# Editing a minibinder against a MarR family regulator

Our target was a DNA-binding MarR family transcriptional regulator from Actinomycetes, possibly just one domain of the full protein.

Target sequence: MSTGPRPASAAFLLMALGRRVREEVEGALKDEGIAMRHLSALGHLAPHPGLSYSELARRAGVTPQSMQSTLAALEARGAVARDTDPGRGRTAELHVTTEGARLRRVGTDIITGIDERLRARLDDATYGTLTEALSTLFREDP

The starting binder, with 71 residues in three helices: GGYGIADEVRELERQGNPDLEDIYNLMFWAILALDQLDRDDDDDDDDRRRRRADAERALALLAELARERAR

Here is the predicted structure of the unmutated complex.
Amino acid sequence: MSTGPRPASAAFLLMALGRRVREEVEGALKDEGIAMRHLSALGHLAPHPGLSYSELARRAGVTPQSMQSTLAALEARGAVARDTDPGRGRTAELHVTTEGARLRRVGTDIITGIDERLRARLDDATYGTLTEALSTLFREDP
Amino acid sequence: GGYGIADEVRELERQGNPDLEDIYNLMFWAILALDQLDRDDDDDDDDRRRRRADAERALALLAELARERAR
Repeated sequence: MSTGPRPASAAFLLMALGRRVREEVEGALKDEGIAMRHLSALGHLAPHPGLSYSELARRAGVTPQSMQSTLAALEARGAVARDTDPGRGRTAELHVTTEGARLRRVGTDIITGIDERLRARLDDATYGTLTEALSTLFREDP
Repeated sequence: GGYGIADEVRELERQGNPDLEDIYNLMFWAILALDQLDRDDDDDDDDRRRRRADAERALALLAELARERAR
């Protein structure tokens, strides 16, 4: 067998591991009743309270309808709330609540937990080498 | 183009020493934006290219910030 029993291709491994990590993240978010799009919306809104649906959608690179639907779901569960000054023109009146901040932390905790498991399986030095290699691959080259 | 995800990352960078929560939340955002582009079969090819370039640039910047934070 020319390839042996394990994949030798870095590209194949990245595809397979990326899918596994993504599924783990999405599953853990689903247990909280949210998806990645909810965390994305919270991430855009948290530093810029009061942005309109249109502005948030433009910043997120999604349609206004998609952003509106996501924000409505977050509002319904108390993760975003309207600003007390809604009549100040055309800007959005939304902000992230304490529950919204908790959901953002859930996202961070999921990632940190995955990283801890990776680190435990590889040891500290190998984990460091891996993250350096991955960061190098993401680096924009002028 | 207009304001995008990469601009949010640069703004986070200017605040100095961003925490991992902010970095990870922007990463979720950039990954989702790329997923949306893969599903969007719109006629506006220039806009799709701009949004893809923005999301890819954001990911590159975020990877550097995460590396620096982990030192």

The target's site was mostly helical. It combined a nonpolar patch (M36, L39, G107, I111) with arginines (R22, R37, R59, R104, R105) and histidines (H44, H48), while E132 and F138 lay toward the end of the chain.

All structures and changes in binding described here were computed, and none was checked by experiment. Each candidate was made from, and compared with, the best design so far, which we will call the template.

## 1. L32D and A60E

We began with two edits. Binder L32, in helix 2, had packed against target R37, and binder A60, in helix 3, against target E140.

The calculation rated the pair level with the template, which stayed. D32 lay against target M36, R37 and S40, and E60 against target F138 and R139. Elsewhere, binder E21 and D22 lost contacts with target R104, so benefits and costs may have cancelled.

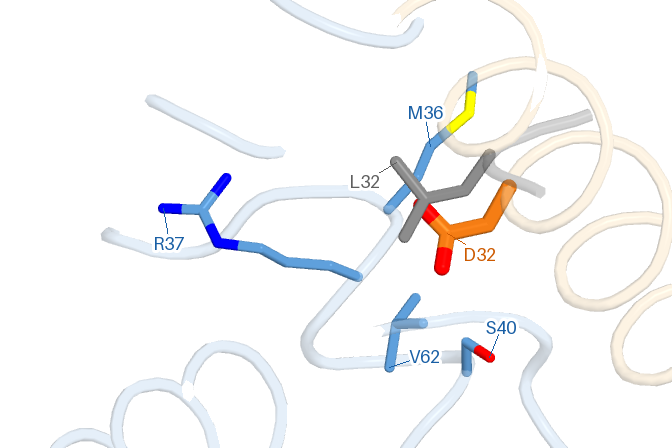
L32D with target M36, R37, S40 and V62, showing the old side chain in gray, the new one in orange and the target in blue. In every panel, a dashed line is a polar contact in that particular model; the text follows the consensus of the predictions, so the two can differ.

## 2. L59Y

Binder L59, in helix 3, had rested against target F138. This candidate put tyrosine there.

The result was a large predicted loss, and the edit was dropped. The binder could not be placed reliably, so we had no new contacts to read. Perhaps the bigger, polar-tipped ring did not fit where leucine had.

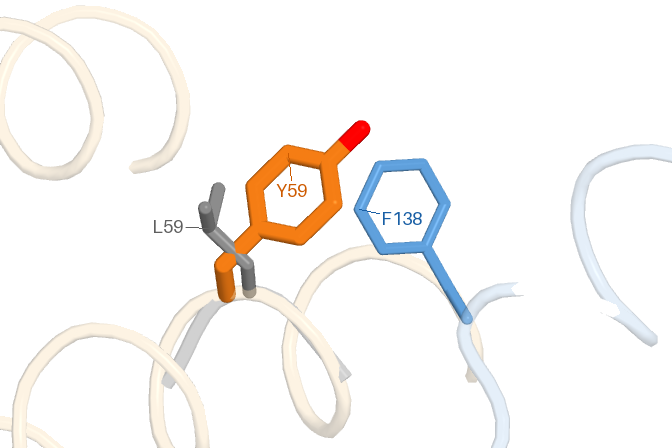
L59Y, laid onto the earlier design's pose, with target F138.

## 3. F28D and R51Y

Binder F28, in helix 2, had nestled among target V25, M36, L39, G107 and I111. Binder R51, in helix 3, had hydrogen-bonded to the backbone of target G61.

This candidate was far inferior by the score, with no trustworthy model of the complex, and was discarded. Burying a charge in a nonpolar pocket is costly, which made F28D the natural suspect, but neither edit was tried alone.

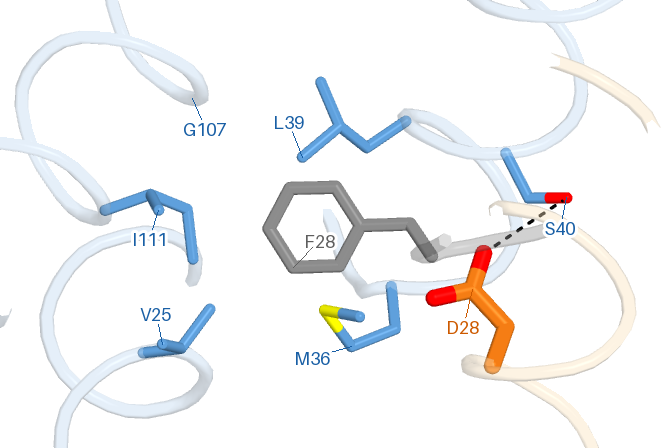
F28D with target V25, M36, L39, S40, G107 and I111.

## 4. N25G

Binder N25, in helix 2, had leaned on target R104. Glycine removed its side chain entirely.

The calculation favored the edit, and this candidate became the template. G25 only grazed target S40, while binder E21 shifted its hydrogen bond from the backbone of target R105 to a backbone bond with R104. Glycine usually destabilizes a helix, so the benefit may have come from making room for the helix to settle differently.

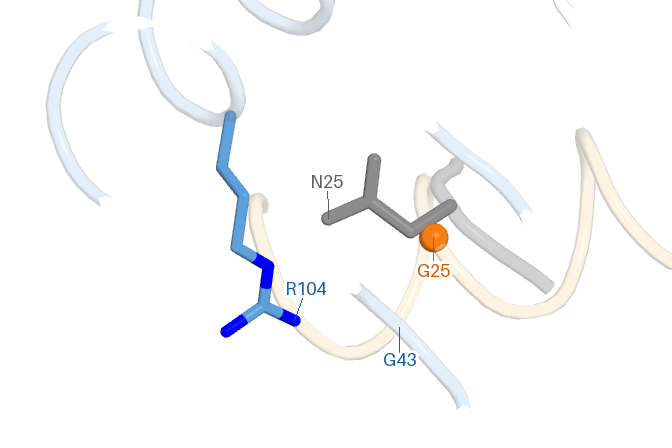
N25G with target G43 and R104.

## 5. Y3P

In the loop at the binder's start, Y3 had lain against target R59. Here it became proline.

Predicted binding was essentially unchanged, and we kept the template. P3 made no lasting contact with the target, suggesting that the tyrosine had contributed little.

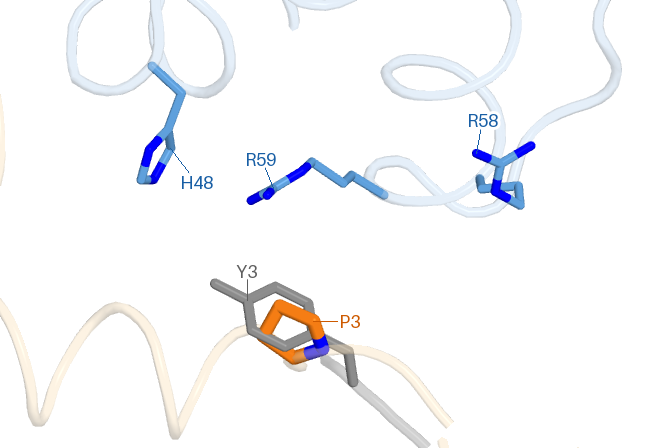
Y3P with target H48, R58 and R59.

## 6. D22Q

Binder D22, in helix 2, had formed a salt bridge with target R104. Glutamine offered a polar side chain without the charge.

That brought a predicted loss, so aspartate stayed. Q22 did not engage the target consistently, and the backbone hydrogen bond between binder E21 and target R104 also vanished. The charge pair had probably helped hold this end of the helix in place.

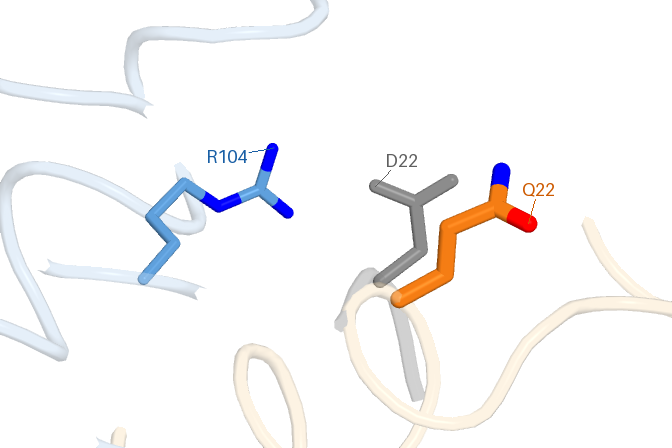
D22Q with target R104.

## 7. E21D

Next door, binder E21 had touched target R104, R105 and T108, with that backbone hydrogen bond to R104. Aspartate shortened it by one carbon.

The score showed no real difference, and the template remained. D21 kept the backbone bond, formed a salt bridge with target R105 and hydrogen-bonded to target T108, although binder R67 lost its bridge to target E132. Either acid appeared to suit this basic, polar spot.

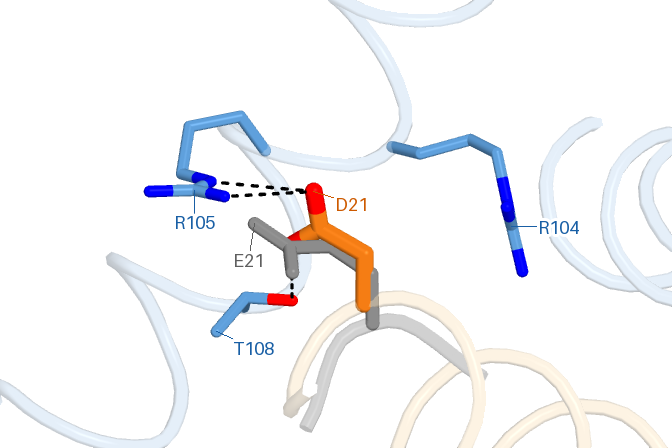
E21D with target R104, R105 and T108.

## 8. E56K and A60L

Binder E56 and A60, both in helix 3, had each touched target F138. One edit reversed a charge and the other added bulk.

Together they were disfavored by the calculation and were dropped. Yet K56 gained a salt bridge with target D141 and hydrogen bonds to the backbone of D141 and P142, while L60 met target F138 and R139. These contacts did not explain the loss, and we could not assign it to either edit.

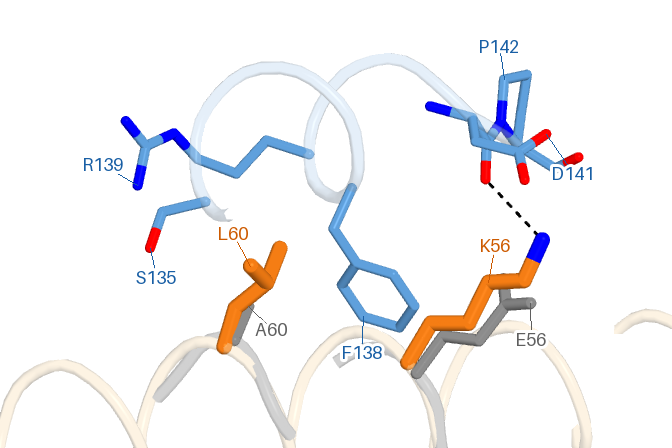
E56K and A60L with target S135, F138, R139, D141 and P142.

## 9. E8D and L32E

Binder E8, in helix 1, had made a hydrogen bond to target H48 and a salt bridge with target R59. Binder L32 had sat against target M36 and R37.

The candidate tied with the template by the score and was not adopted. D8 preserved both interactions, and E32 touched target R37 and S40. The shorter acid at position 8 apparently still reached its partners.

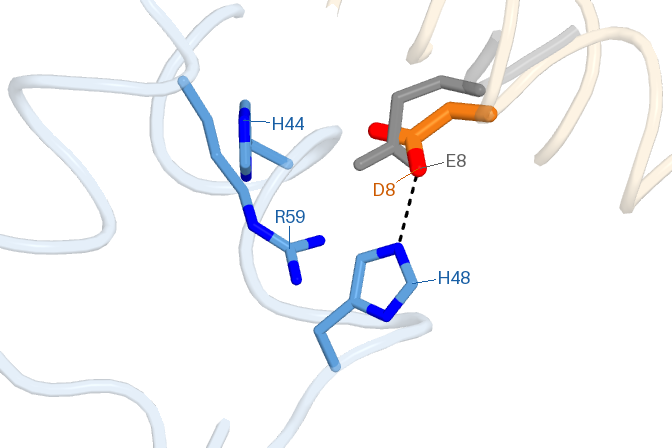
E8D with target H44, H48 and R59.

## 10. R67N

Late in helix 3, binder R67 had formed a salt bridge with target E132 and a hydrogen bond to target S135, while sitting near the like charge of target R139.

Asparagine gave neither a predicted gain nor a loss, so the template stood. N67 merely brushed target T131 and S135. Losing an attraction and a repulsion together may have left the balance unchanged.

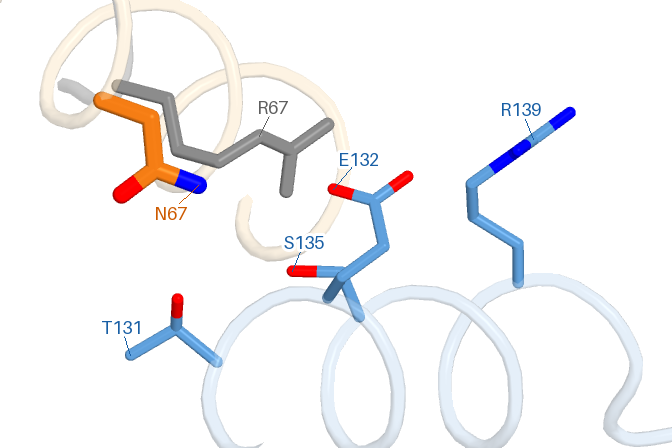
R67N with target T131, E132, S135 and R139.

## 11. E21L

We returned to binder E21, which had lain against target R104, R105 and T108, this time with leucine.

The candidate was inferior by the score and was set aside. L21 retained the backbone hydrogen bond and touched both target arginines, but no longer reached T108. Since aspartate had been tolerated, the likely problem was a nonpolar side chain in surroundings suited to an acid.

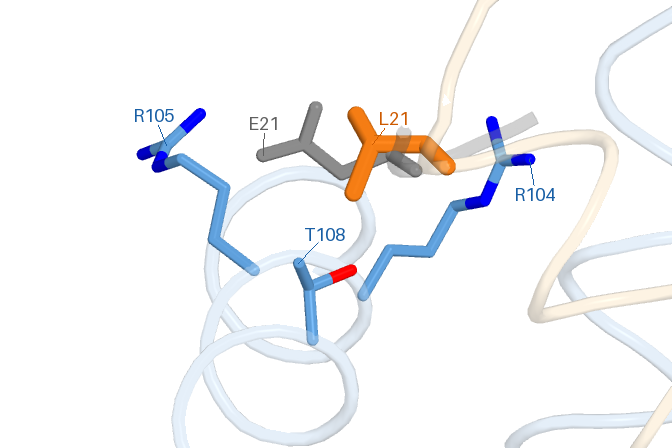
E21L with target R104, R105 and T108.

## 12. E8Q

Binder E8 had bonded to target H48 and R59. Glutamine preserved its size while removing its charge.

A predicted loss followed, and glutamate stayed. Q8 lost both the hydrogen bond and the salt bridge, and only skimmed target H44 and R59. Alongside the aspartate in candidate 9, this suggested that charge mattered more than length here.

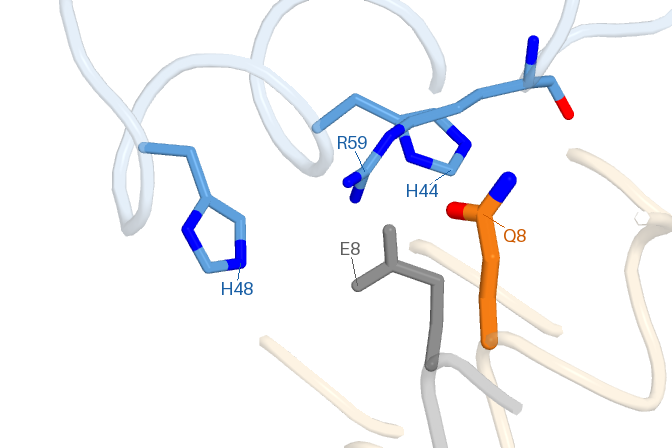
E8Q with target H44, H48 and R59.

## 13. G2P and L32D

Binder G2, in the opening loop, had made no regular target contact. Binder L32 had packed against target M36 and R37.

This pair was superior by the score, and both edits entered the template. P2 stayed clear of the target, while D32 touched target R37 and S40. Proline may have stiffened the loop, and aspartate may have suited the nearby arginine, though no salt bridge appeared. Earlier candidates with an acid at position 32 had only tied, each with a different companion edit, so the credit remained unassigned.

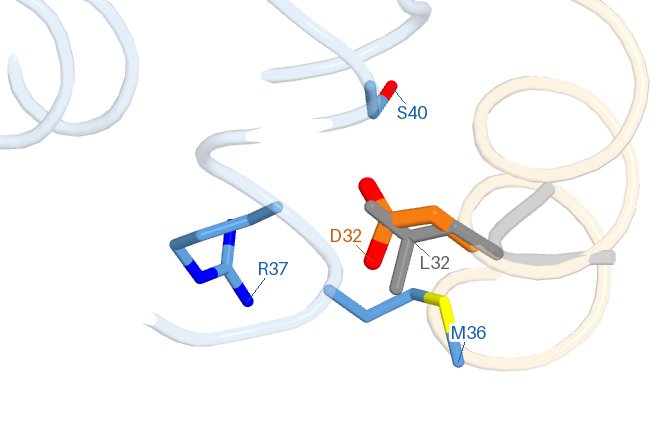
L32D with target M36, R37 and S40.

## 14. Y3F

By now, binder Y3 had only a glancing contact with target R59. Phenylalanine removed its hydroxyl.

The calculation was indifferent, and the template was retained. F3 found no steady partner on the target. As with proline, the result suggested that little depended on this position.

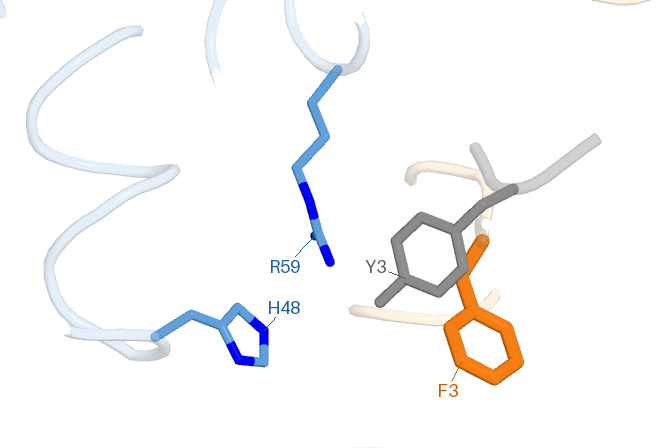
Y3F with target H48 and R59.

## 15. W29A

Binder W29, in helix 2, had spread across target S40, H44, R59 and A60. Alanine cut it back to a methyl group.

The edit produced a predicted gain and was carried into the template. A29 still touched target S40 and H44, while binder E8 gained a hydrogen bond to target H44 and packed against target R59. Despite its broad contact, the tryptophan may have been keeping helix 1 from those residues.

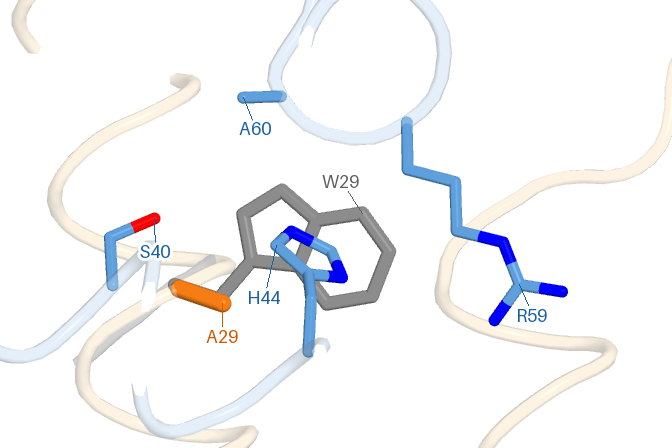
W29A with target S40, H44, R59 and A60.

## 16. E21D and E56I

Binder E21 had again been lying against target R104, R105 and T108, while binder E56 had scarcely reached target F138.

With both edited, predicted binding held level, and the template stayed. D21 kept the backbone bond to target R104, touched R105 and hydrogen-bonded to T108. I56 made no persistent contact, so its nonpolar surface probably had little to offer.

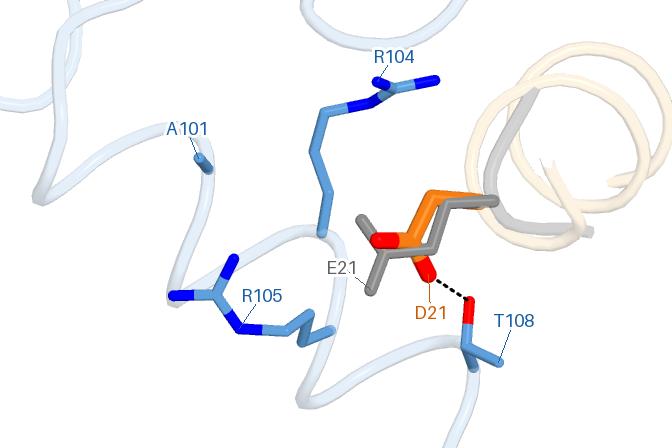
E21D with target A101, R104, R105 and T108.

## 17. Q36R

Binder Q36, in helix 2, had rested on V62 in a target loop. Arginine added length and positive charge.

The candidate was comparable by the score and was not kept. R36 maintained that contact and added a hydrogen bond to the backbone of target A60. Such a bond may have done little more than replace one with water.

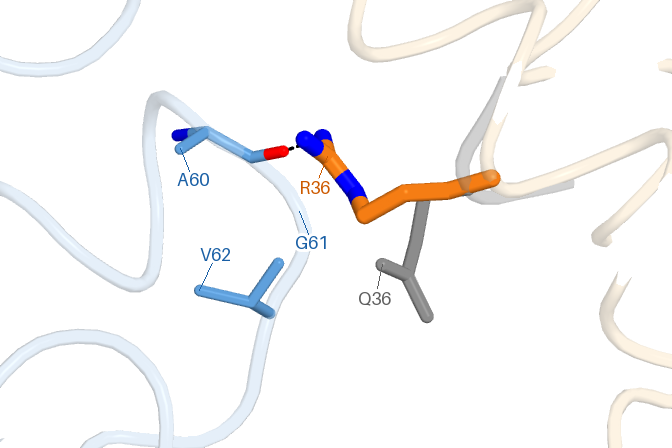
Q36R with target A60, G61 and V62.

## 18. E21D

This candidate made E21D alone on the current template, where binder E21 had contacted target R104, R105 and T108.

Once more the calculation had no preference, so glutamate remained. D21 held the backbone bond to target R104 and a hydrogen bond to T108, without packing on R105. The two acids again looked interchangeable.

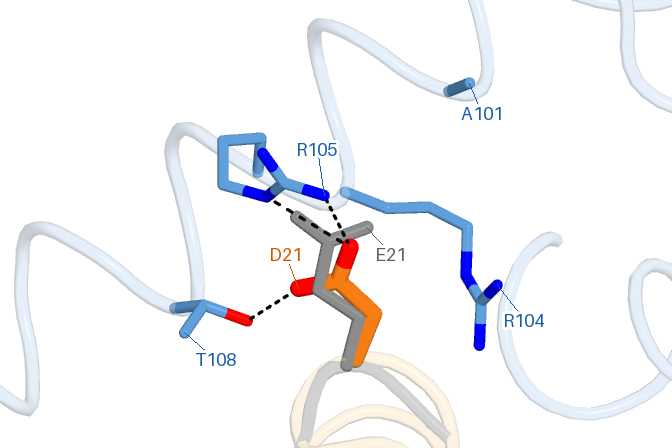
E21D with target A101, R104, R105 and T108.

## 19. A60V

Binder A60, in helix 3, had been only just within reach of target F138. Valine added two methyl groups.

No appreciable change was predicted, and the template stood. V60 packed against target F138 and R139, as glutamate and leucine had. None of those candidates improved on its template, suggesting that extra contact here was worth little.

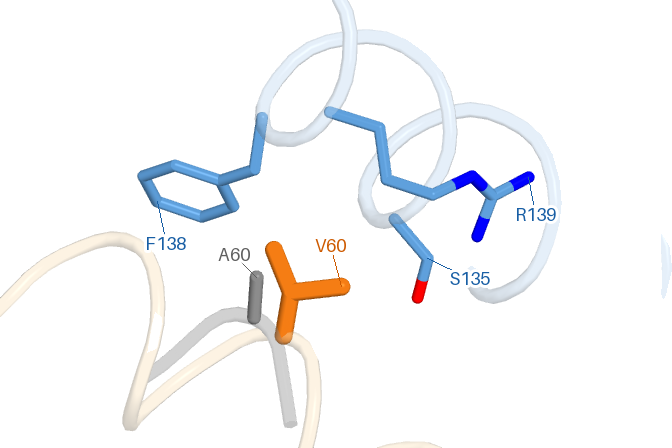
A60V with target S135, F138 and R139.

## The resulting design

The best design overall was candidate 15, carrying G2P, N25G, L32D and W29A. It was far superior to the starting binder by the score, and its interface was modelled with confidence.

Final sequence: GPYGIADEVRELERQGNPDLEDIYGLMFAAIDALDQLDRDDDDDDDDRRRRRADAERALALLAELARERAR

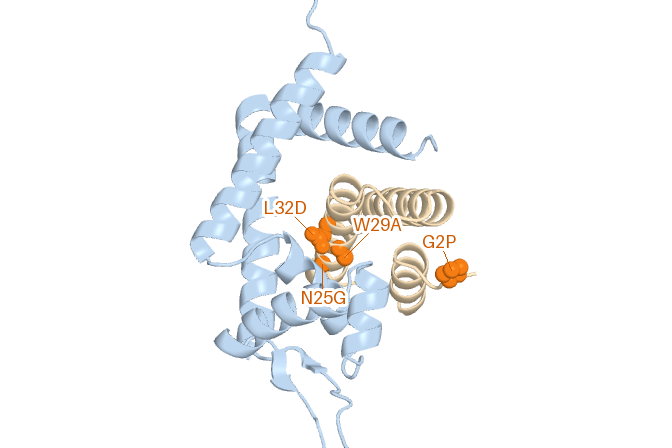
The whole final complex, with the target in pale blue, the binder in pale orange and side chains that differ from the start as orange spheres.

## What the predictions favored for this target

Binder helix 2 carried most of the modelled interface. F28 sat against target M36, L39, G107 and I111, with Y24 beside it on target T108 and I111. That arrangement argued for keeping large, aromatic side chains there, although Y24 was never edited and F28 only as part of a pair. Between and beside them, the predictions favored very small residues at binder positions 25 and 29.

Around this core, the calculation favored acids facing the target's arginines: binder position 8 toward R59 and H44, position 21 toward R104 and R105, and position 22 toward R104. Neutral replacements at each brought a predicted loss. Binder D32, beside target R37, was kept along with P2 without its own contribution being established, and binder D35 formed an untested salt bridge with target R22.

On helix 3, the predictions favored leucine over tyrosine at binder position 59, against target F138. Binder positions 3, 36 and 67 tolerated the edits tried, while added contacts from positions 56 and 60 brought no predicted gain. The main things to avoid, by these predictions, were neutralizing the acids at 8, 21 and 22, crowding positions 25, 29 and 59, and probably placing a charge in the nonpolar pocket.